# Designing an antibody Fv against flagellar protein FliT

The target is flagellar protein FliT from Romboutsia lituseburensis DSM 797: MNNCELYKSISVDILNLLESDNLEALEDLMSKREKILKEEEHNKEFKKTLINEGILDIDLNIKDLLSKNIEKVKEEIREHKLSQKASSSYINIVNQKINIFNTKV

The starting Fv, numbered sequentially along each chain, is: VH: EVQLVESGGGLVKPGGSLKLSCAASGFRFRTNWMSWVRQTPEKRLEWVATIYLSAKNTYYPDSVKGRFTISRDNAKNSLYLQMSSLRSEDTAMYYCAREVLGKKPGEDEFYWGQGTSVTVSS VL: EIVLTQSPALMAASPGEKVTITCSVSLSDDSYTMFWYQQKSETSPKPWIYGASNLASGVPVRFSGSGSGTSYSLTISSMEAEDAATYYCQQKYNGYLTFGGGTKLEIK

A model of the two together, with the target as the first chain:
Amino acid sequence: MNNCELYKSISVDILNLLESDNLEALEDLMSKREKILKEEEHNKEFKKTLINEGILDIDLNIKDLLSKNIEKVKEEIREHKLSQKASSSYINIVNQKINIFNTKV
Amino acid sequence: EVQLVESGGGLVKPGGSLKLSCAASGFRFRTNWMSWVRQTPEKRLEWVATIYLSAKNTYYPDSVKGRFTISRDNAKNSLYLQMSSLRSEDTAMYYCAREVLGKKPGEDEFYWGQGTSVTVSS
Amino acid sequence: EIVLTQSPALMAASPGEKVTITCSVSLSDDSYTMFWYQQKSETSPKPWIYGASNLASGVPVRFSGSGSGTSYSLTISSMEAEDAATYYCQQKYNGYLTFGGGTKLEIK
């Protein structure tokens, strides 16, 4: 499988993973894509082929879905901090200190 | 079952407007590129518009640019074609076409609906 | 502007004959690829060949596609009555689609 085929295949796989919220394999696929880009950085035919196949639109949607996932994680962190603040009032202080001792999410 | 069902065709006078719809089912609509293609009474196939996953990423031939607008509603699994300033040469059967993304370059496949008829006549 | 020219516009073949339909492209580019459709009366065009040489689902193995650059062909190794139809070629460049004028294939 040549690098054009592999790059498109990986990009479609990433799009499908982001649509299904299955992020386990995402970093590996992103790294493989970056490696191909470095190998082909001076190859005009590689870029031309993928642009004709609409890779720029696929890339834009990958970036959009990634941004939405990042904002979702940031919102969950904010809600966790607000929950910590509310529950550290009286009844939940002890449980929070035990359960959130190292919250790095 | 994969289905593409066009609607909204009809008879319209020159200079008029018409909005076509395509209802999609049986596949992930939002991850498919969509196009409108028409077939003239002379049986020529003519591309009309394409819309990518990004609803702002649209393409038109010069013959319809500025008169036709393709759009999509991913929540309703629906594709649209707003036509204005219609001319007699716009008379055709209008098909909704789904482009299934292939994993390799050149391996995309296009699937067509049943079509909806548009007649532009005085 | 890319122009697809199909040849011939009309032809007839007897059962068992080899049929070749050609599609010429006005601009050469190895990044472009060819699609073929079969259309019978009163129906929408059906995907027939994609990626220049891959048969769509349900297409008989007597069909094949070939070519690159500016010249592509669809071949029927042995004509059957059910193959009488109009065949269209198509190319895609980014979001732009271009169709050939069609080849009407009749059975003798």
């Amino acid at each position: 499988m040549n690098n054009c085929e592999l790059y498109k295949s990986i990009s479609v796989d990433i799009l499908n993973l982001l649509e299904s919220d299955n992020l386990e394999a995402l970093e590996d696929l992103m790294s493989k894509r970056e490696k191909i880009l470095k190998e082909e950085e001076h190859n005009k035919e590689f870029k031309k082929t993928l642009i004709n196949e609409g890779i720029l639109d696929i890339d834009l949607n990958i970036k959009d879905l990634l941004s939405k996932n990042i904002e979702k994680v940031k919102e969950e962190i904010r809600e966790h901090k607000l929950s910590q603040k509310a529950s550290s009032s009286y009844i939940n202080i002890v449980n929070q200190k035990i359960n959130i001792f190292n919250t790095k999410v | 079952e994969v289905q593409l069902v066009e609607s909204g065709g009809g008879l319209v006078k020159p200079g008029g407007s018409l909005k076509l719809s395509c209802a999609a089912s049986g596949f992930r609509f939002r991850t498919n590129w969509m196009s409108w293609v028409r077939q003239t009474p002379e049986k020529r196939l003519e591309w009309v518009a394409t819309i990518y996953l990004s609803a702002k990423n649209t393409y038109y031939p010069d013959s319809v640019k500025g008169r036709f607008t393709i759009s999509r509603d991913n929540a309703k699994n629906s594709l649209y074609l707003q036509m204005s300033s219609l001319r007699s040469e716009d008379t055709a059967m209008y098909y909704c076409a789904r482009e299934v993304l292939g994993k390799k370059p050149g391996e995309d496949e296009f699937y067509w609906g049943q079509g909806t008829s548009v007649t532009v006549s005085s | 502007e890319i122009v697809l020219t199909q040849s011939p516009a009309l032809m007839a073949a007897s059962p068992g004959e080899k049929v070749t339909i050609t599609c010429s492209v006005s601009l050469s580019d190895d990044s472009y690829t060819m699609f073929w459709y079969q259309q019978k009366s009163e129906t929408s065009p059906k995907p027939w060949i994609y990626g220049a040489s891959n048969l769509a689902s349900g297409v008989p193995v007597r069909f094949s596609g070939s070519g690159s650059g500016t010249s592509y062909s669809l071949t029927i190794s042995s004509m059957e009555a059910e193959d009488a139809a109009t065949y269209y070629c198509q190319q895609k460049y980014n979001g732009y689609l271009t169709f050939g004028g069609g080849t009407k294939l009749e059975i003798k």

All structures and effects described here are computational predictions for the binding interface, not measurements.

## Light-chain Y93T

Light-chain Y93, in CDR-L3, packs against target N52. With threonine there, predicted binding is unchanged. The smaller side chain makes no stable contact, so the ring's packing seems dispensable. The starting design remains the parent.

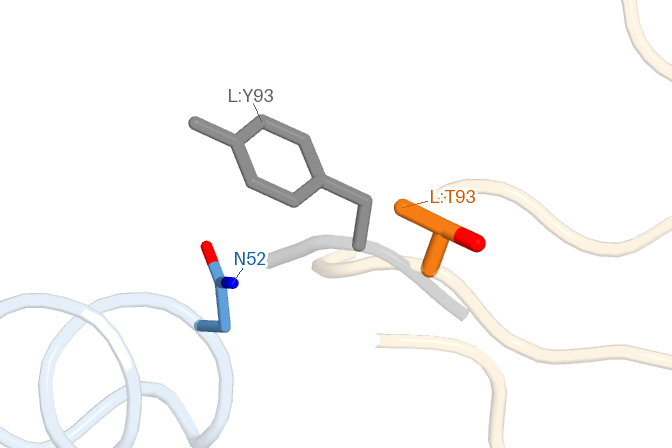
Light-chain Y93T beside target N52, with the old side chain gray, the new one orange and target residues blue. These views use one predicted model apiece and draw its polar contacts as dashes; the description keeps to bonds found in a majority of the models.

## Heavy-chain R28I

Heavy-chain R28, in CDR-H1, only grazes target N16 and E19. Isoleucine leaves predicted binding essentially unchanged. It has no lasting contact, but there was probably little to lose. The parent keeps R28.

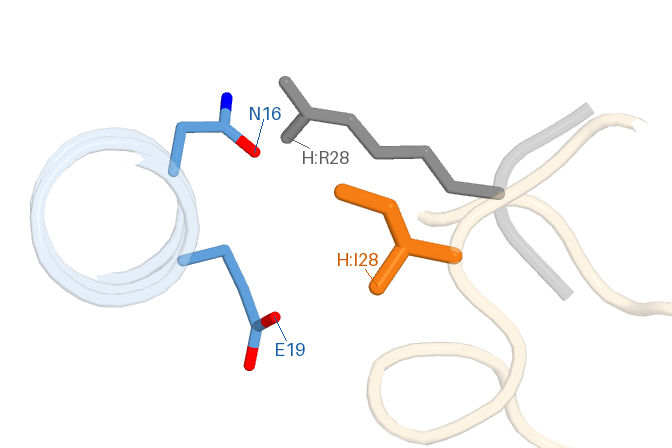
Heavy-chain R28I with target N16 and E19.

## Heavy-chain K104R + D108H + light-chain K92N

In CDR-H3, K104 lies against target E5, while D108 forms a salt bridge with target K8 near the like-charged E53. Light-chain K92 brushes target N52 and E53. Predicted binding is reduced, and the candidate is dropped. It has no reliable pose; losing the K8 bridge might matter, but the three mutations cannot be separated.

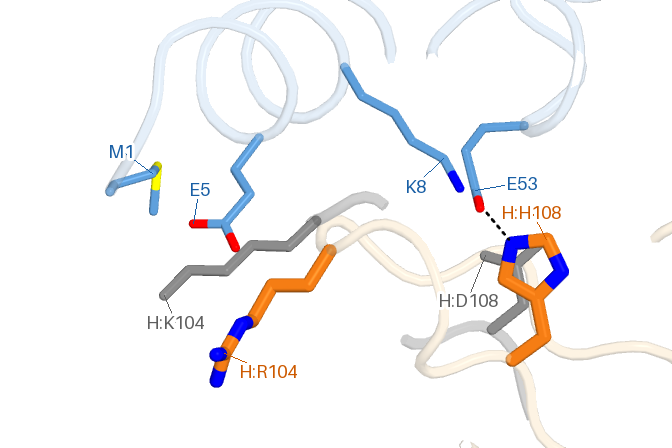
Heavy-chain K104R and D108H with target M1, E5, K8 and E53.

## Heavy-chain L53K

L53, in CDR-H2, rests against target D57 and N61, and its backbone hydrogen-bonds to D57. Lysine reduces predicted binding, so leucine stays. The complex cannot be modelled with confidence. Despite the acid nearby, this site may need compact hydrophobic packing more than a flexible positive charge.

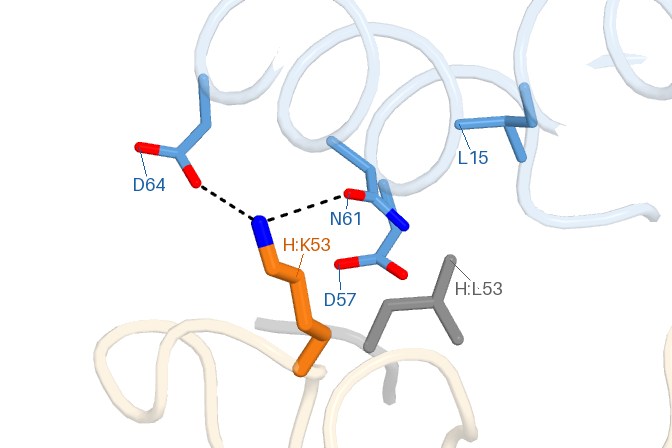
Heavy-chain L53K with target L15, D57, N61 and D64.

## Heavy-chain Y52A

Heavy-chain Y52 also packs against target D57. Cutting it to alanine leaves predicted binding about unchanged. Alanine still touches D57, and heavy-chain S54 gains a hydrogen bond to it. That may offset the losses: heavy-chain W33 gives up its contacts with D57 and I58, and L53 its packing on D57. The parent stands.

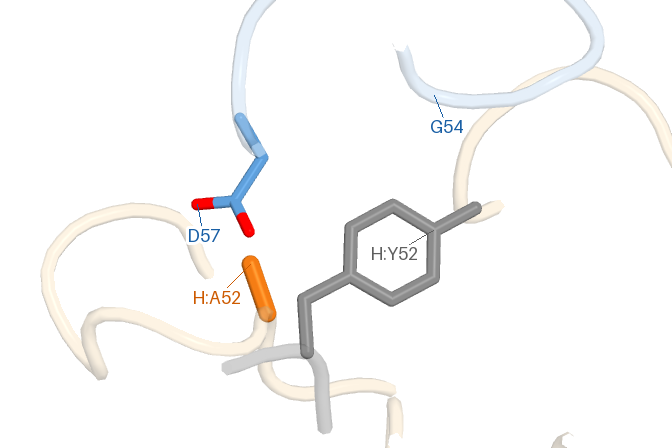
Heavy-chain Y52A with target G54 and D57.

## Heavy-chain K103R

K103, in CDR-H3, forms a salt bridge with target D13 and meets S9 through packing and a backbone-to-backbone hydrogen bond. Predicted binding is improved with arginine. It keeps all of these contacts and adds a hydrogen bond to S9, plausibly because guanidinium offers more donors with the same charge. This candidate becomes the parent.

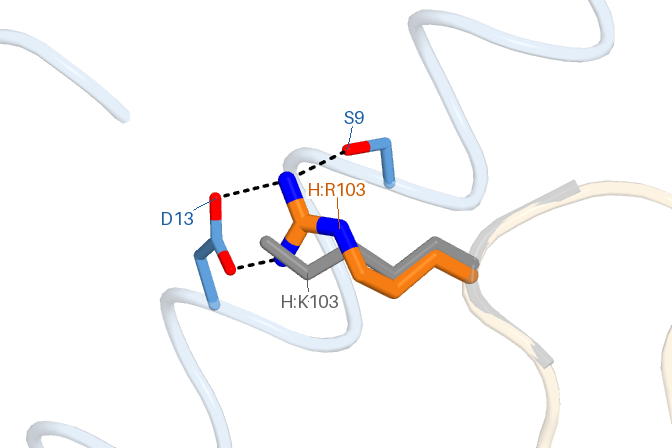
Heavy-chain K103R with target S9 and D13.

## Heavy-chain E109R

E109, further along CDR-H3, has no persistent target contact. Reversing its charge improves predicted binding, and the mutation is carried forward. R109 forms a salt bridge with target E53, although it also approaches the positive K8. Heavy-chain R103 now pairs with target E5 and light-chain T33 hydrogen-bonds to E53, while heavy-chain T31 leaves E19. A positive residue apparently suits this largely acidic patch.

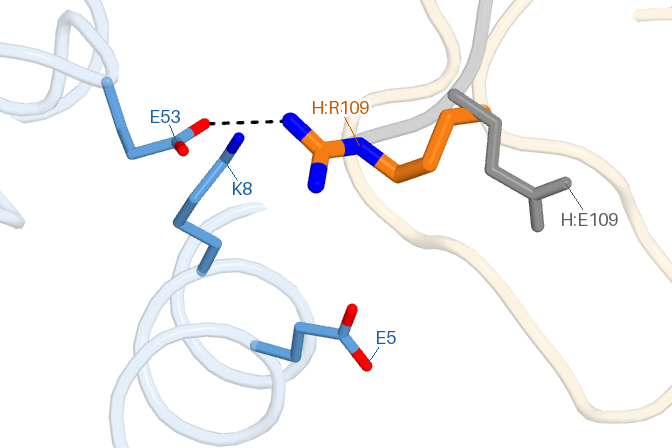
Heavy-chain E109R with target E5, K8 and E53, the old binder superposed on the new pose.

## Light-chain D30S

D30, in CDR-L1, makes only glancing contact with target E45. For serine, predicted binding is unchanged. It replaces an acid near an acid with a hydrogen bond to E45, but that sensible chemistry brings no clear gain. The parent retains D30.

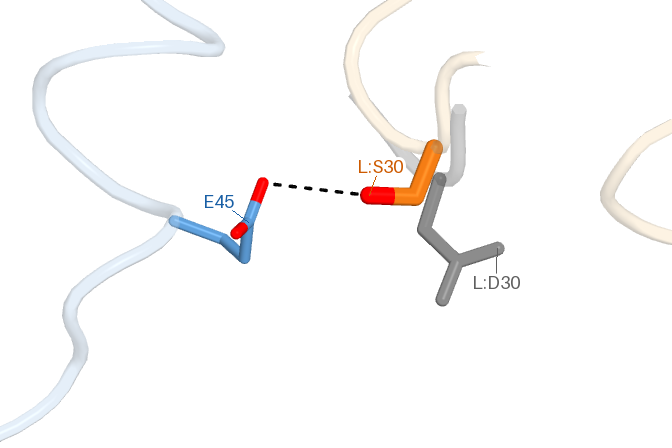
Light-chain D30S with target E45.

## Heavy-chain L101R + R109G + light-chain S31N

Heavy-chain L101 packs against target I58, R109 pairs with E53, and light-chain S31 hydrogen-bonds to N52. Predicted binding is sharply reduced, leaving the parent in place. No dependable pose emerges. Putting a charge against hydrophobic I58 and removing the helpful arginine are both plausible causes, though neither is isolated here.

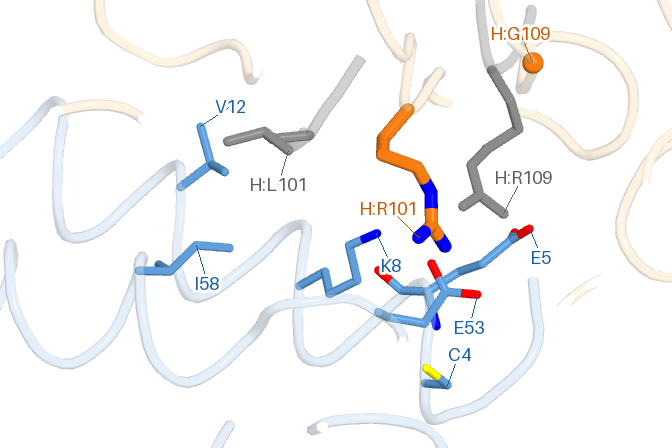
Heavy-chain L101R and R109G superposed on the parent's pose, with target C4, E5, K8, V12, E53 and I58.

## Heavy-chain N57Y + R103V + light-chain D30R

Heavy-chain N57 hydrogen-bonds to target D57, R103 bridges to E5, and light-chain D30 skims E45. Together the mutations reduce predicted binding and are discarded. Y57 merely packs against D57, while V103 and light-chain R30 find no stable partner. Light-chain D29 also loses its salt bridge with target K48. Heavy-chain K104 gains one with D13, which apparently cannot make up for the lost polar contacts.

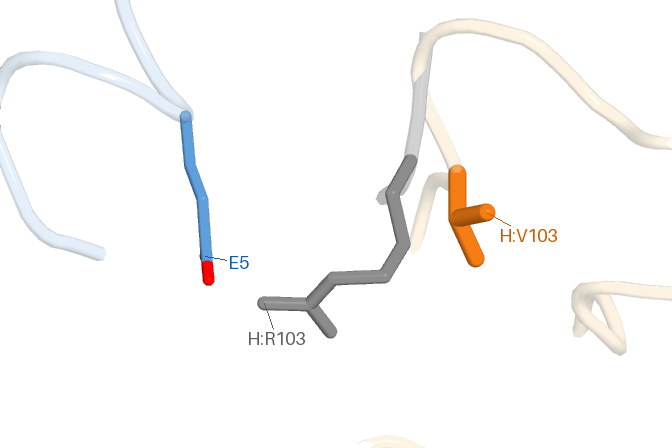
Heavy-chain R103V with target E5.

## Heavy-chain W33H + Y52W + light-chain D30S

Heavy-chain W33, in CDR-H1, lies against target K8, E53, G54 and I58 and hydrogen-bonds to D57. Heavy-chain Y52 packs on D57, and light-chain D30 is just within reach of E45. The combination improves predicted binding and becomes the parent.

H33 keeps the D57 bond with a smaller ring, W52 covers both G54 and D57, and S30 bonds to E45. Elsewhere in the heavy chain, T31 reaches target L15, and S54 and K104 gain hydrogen bonds to D57 and S9, respectively. Since D30S alone was neutral, the heavy-chain pair is the likelier source. Perhaps shrinking one ring lets the other lie over G54, which has no side chain.

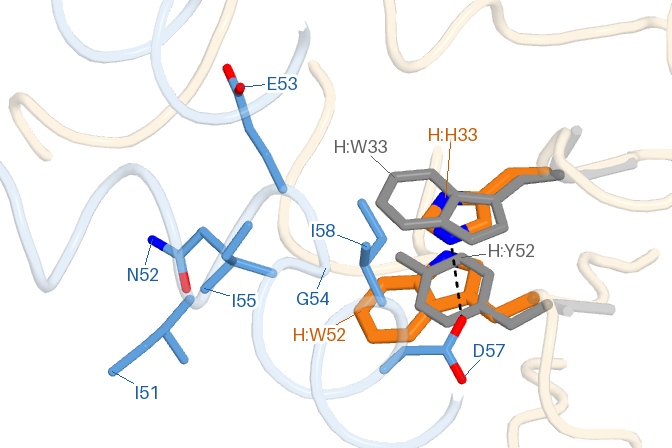
Heavy-chain W33H and Y52W with target I51, N52, E53, G54, I55, D57 and I58.

## Heavy-chain H33P

Heavy-chain H33 hydrogen-bonds to target D57. With proline, predicted binding is greatly reduced. P33 holds no contact and the pose shifts: heavy-chain L53 loses its backbone bond to D57, and R28 and T31 leave N16 and L15, although other contacts form. Proline cannot donate a hydrogen bond and may also distort the backbone. Histidine stays.

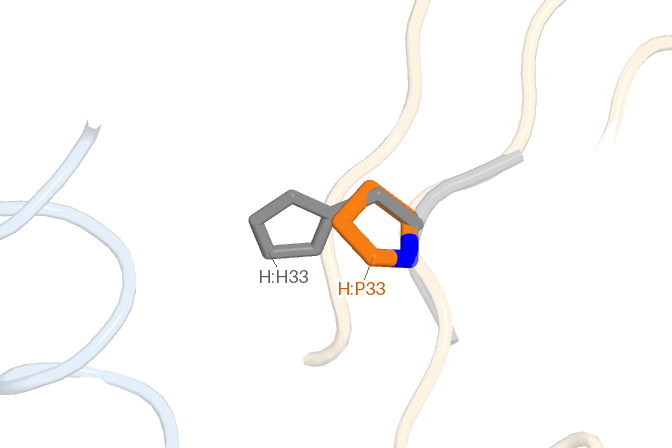
Heavy-chain H33P, with the old binder superposed on the new pose.

## Heavy-chain S54H + N57Y + light-chain S31L

Heavy-chain S54 hydrogen-bonds to target D57 and N61, and heavy-chain N57 to D57. Light-chain S31 lies against target K48 and T49 and bonds to N52. The result is a large reduction in predicted binding, and the parent is kept.

All three replacements trade side-chain hydrogen bonds for packing: H54 on L60 and N61, Y57 on D57 and L60, and L31 on K48, T49 and N52. The pose moves, and heavy-chain R103 loses E5. Added bulk seems a poor substitute for these polar contacts, though no single mutation can be blamed.

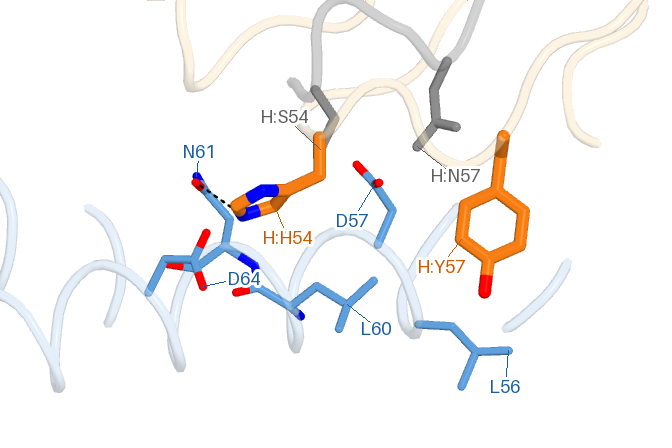
Heavy-chain S54H and N57Y with target L56, D57, L60, N61 and D64.

## Heavy-chain K104R + R109E + light-chain Y50K

Heavy-chain K104 now bonds to target S9 and bridges to D13, while R109 bridges to E5 and E53. Light-chain Y50, in the framework, has only marginal contact with E5. Predicted binding is strongly reduced, and none of these is kept. Without a trustworthy pose the cause is uncertain, but R109E undoes an earlier gain and returns an acid to the neighborhood of two glutamates.

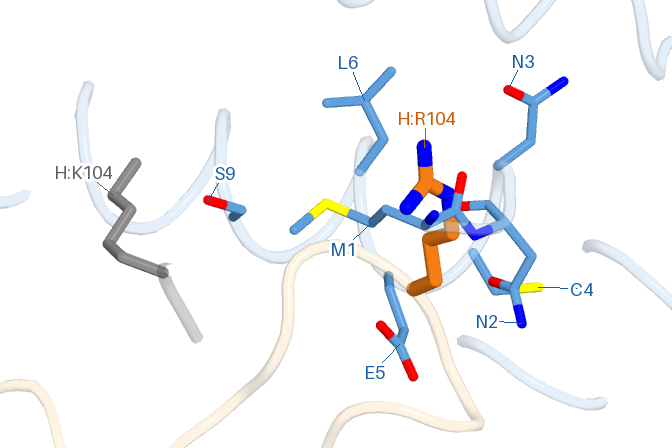
Heavy-chain K104R superposed on the parent's pose, with target M1, N2, N3, C4, E5, L6 and S9.

## Heavy-chain N57S

Heavy-chain N57 hydrogen-bonds to target D57. Serine markedly reduces predicted binding, so the parent stands. S57 hardly reaches D57, and the heavy-chain H33 bond to D57, S54 bond to N61 and R103 bridge to E5 also disappear, although R103 picks up D13. Asparagine's length probably helps hold the surrounding network together.

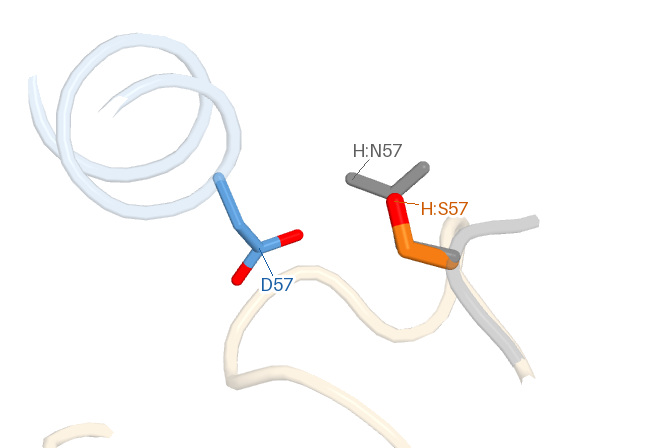
Heavy-chain N57S with target D57, the old binder superposed on the new pose.

## What FliT wants from a binder

The best design carries heavy-chain W33H + Y52W + K103R + E109R and light-chain D30S. Its predicted binding is greatly improved over the start, with moderate confidence in the modelled interface.

Its sequence is: VH: EVQLVESGGGLVKPGGSLKLSCAASGFRFRTNHMSWVRQTPEKRLEWVATIWLSAKNTYYPDSVKGRFTISRDNAKNSLYLQMSSLRSEDTAMYYCAREVLGRKPGEDRFYWGQGTSVTVSS VL: EIVLTQSPALMAASPGEKVTITCSVSLSDSSYTMFWYQQKSETSPKPWIYGASNLASGVPVRFSGSGSGTSYSLTISSMEAEDAATYYCQQKYNGYLTFGGGTKLEIK

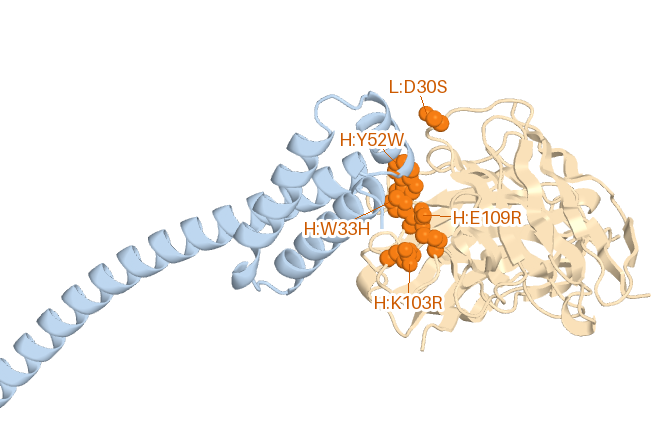
The final complex, with the target pale blue, the binder pale orange and side chains that differ from the start as orange spheres.

The predictions favor a hydrogen-bond network around target D57, supplied by heavy-chain H33, S54, N57 and the backbone of L53. Beside it they favor hydrophobic packing, with heavy-chain W52 over G54 and the leucines at 53 and 101 against I58. Target E5, D13 and E53 suit positive CDR-H3 side chains, with arginine at 103 and 109 and lysine at 104.

Light-chain S31 and N94 hold target N52, and D29 pairs with K48, though these contacts are not tested individually. Light-chain 30 and 93 and heavy-chain 28 tolerate the single substitutions tried.

In the heavy chain, the predictions argue against proline at 33, lysine at 53 and shortening N57. Less certainly, since these come from combined mutations, they also disfavor stripping positive charge from CDR-H3 and replacing small hydrogen-bonding residues with bulky ones.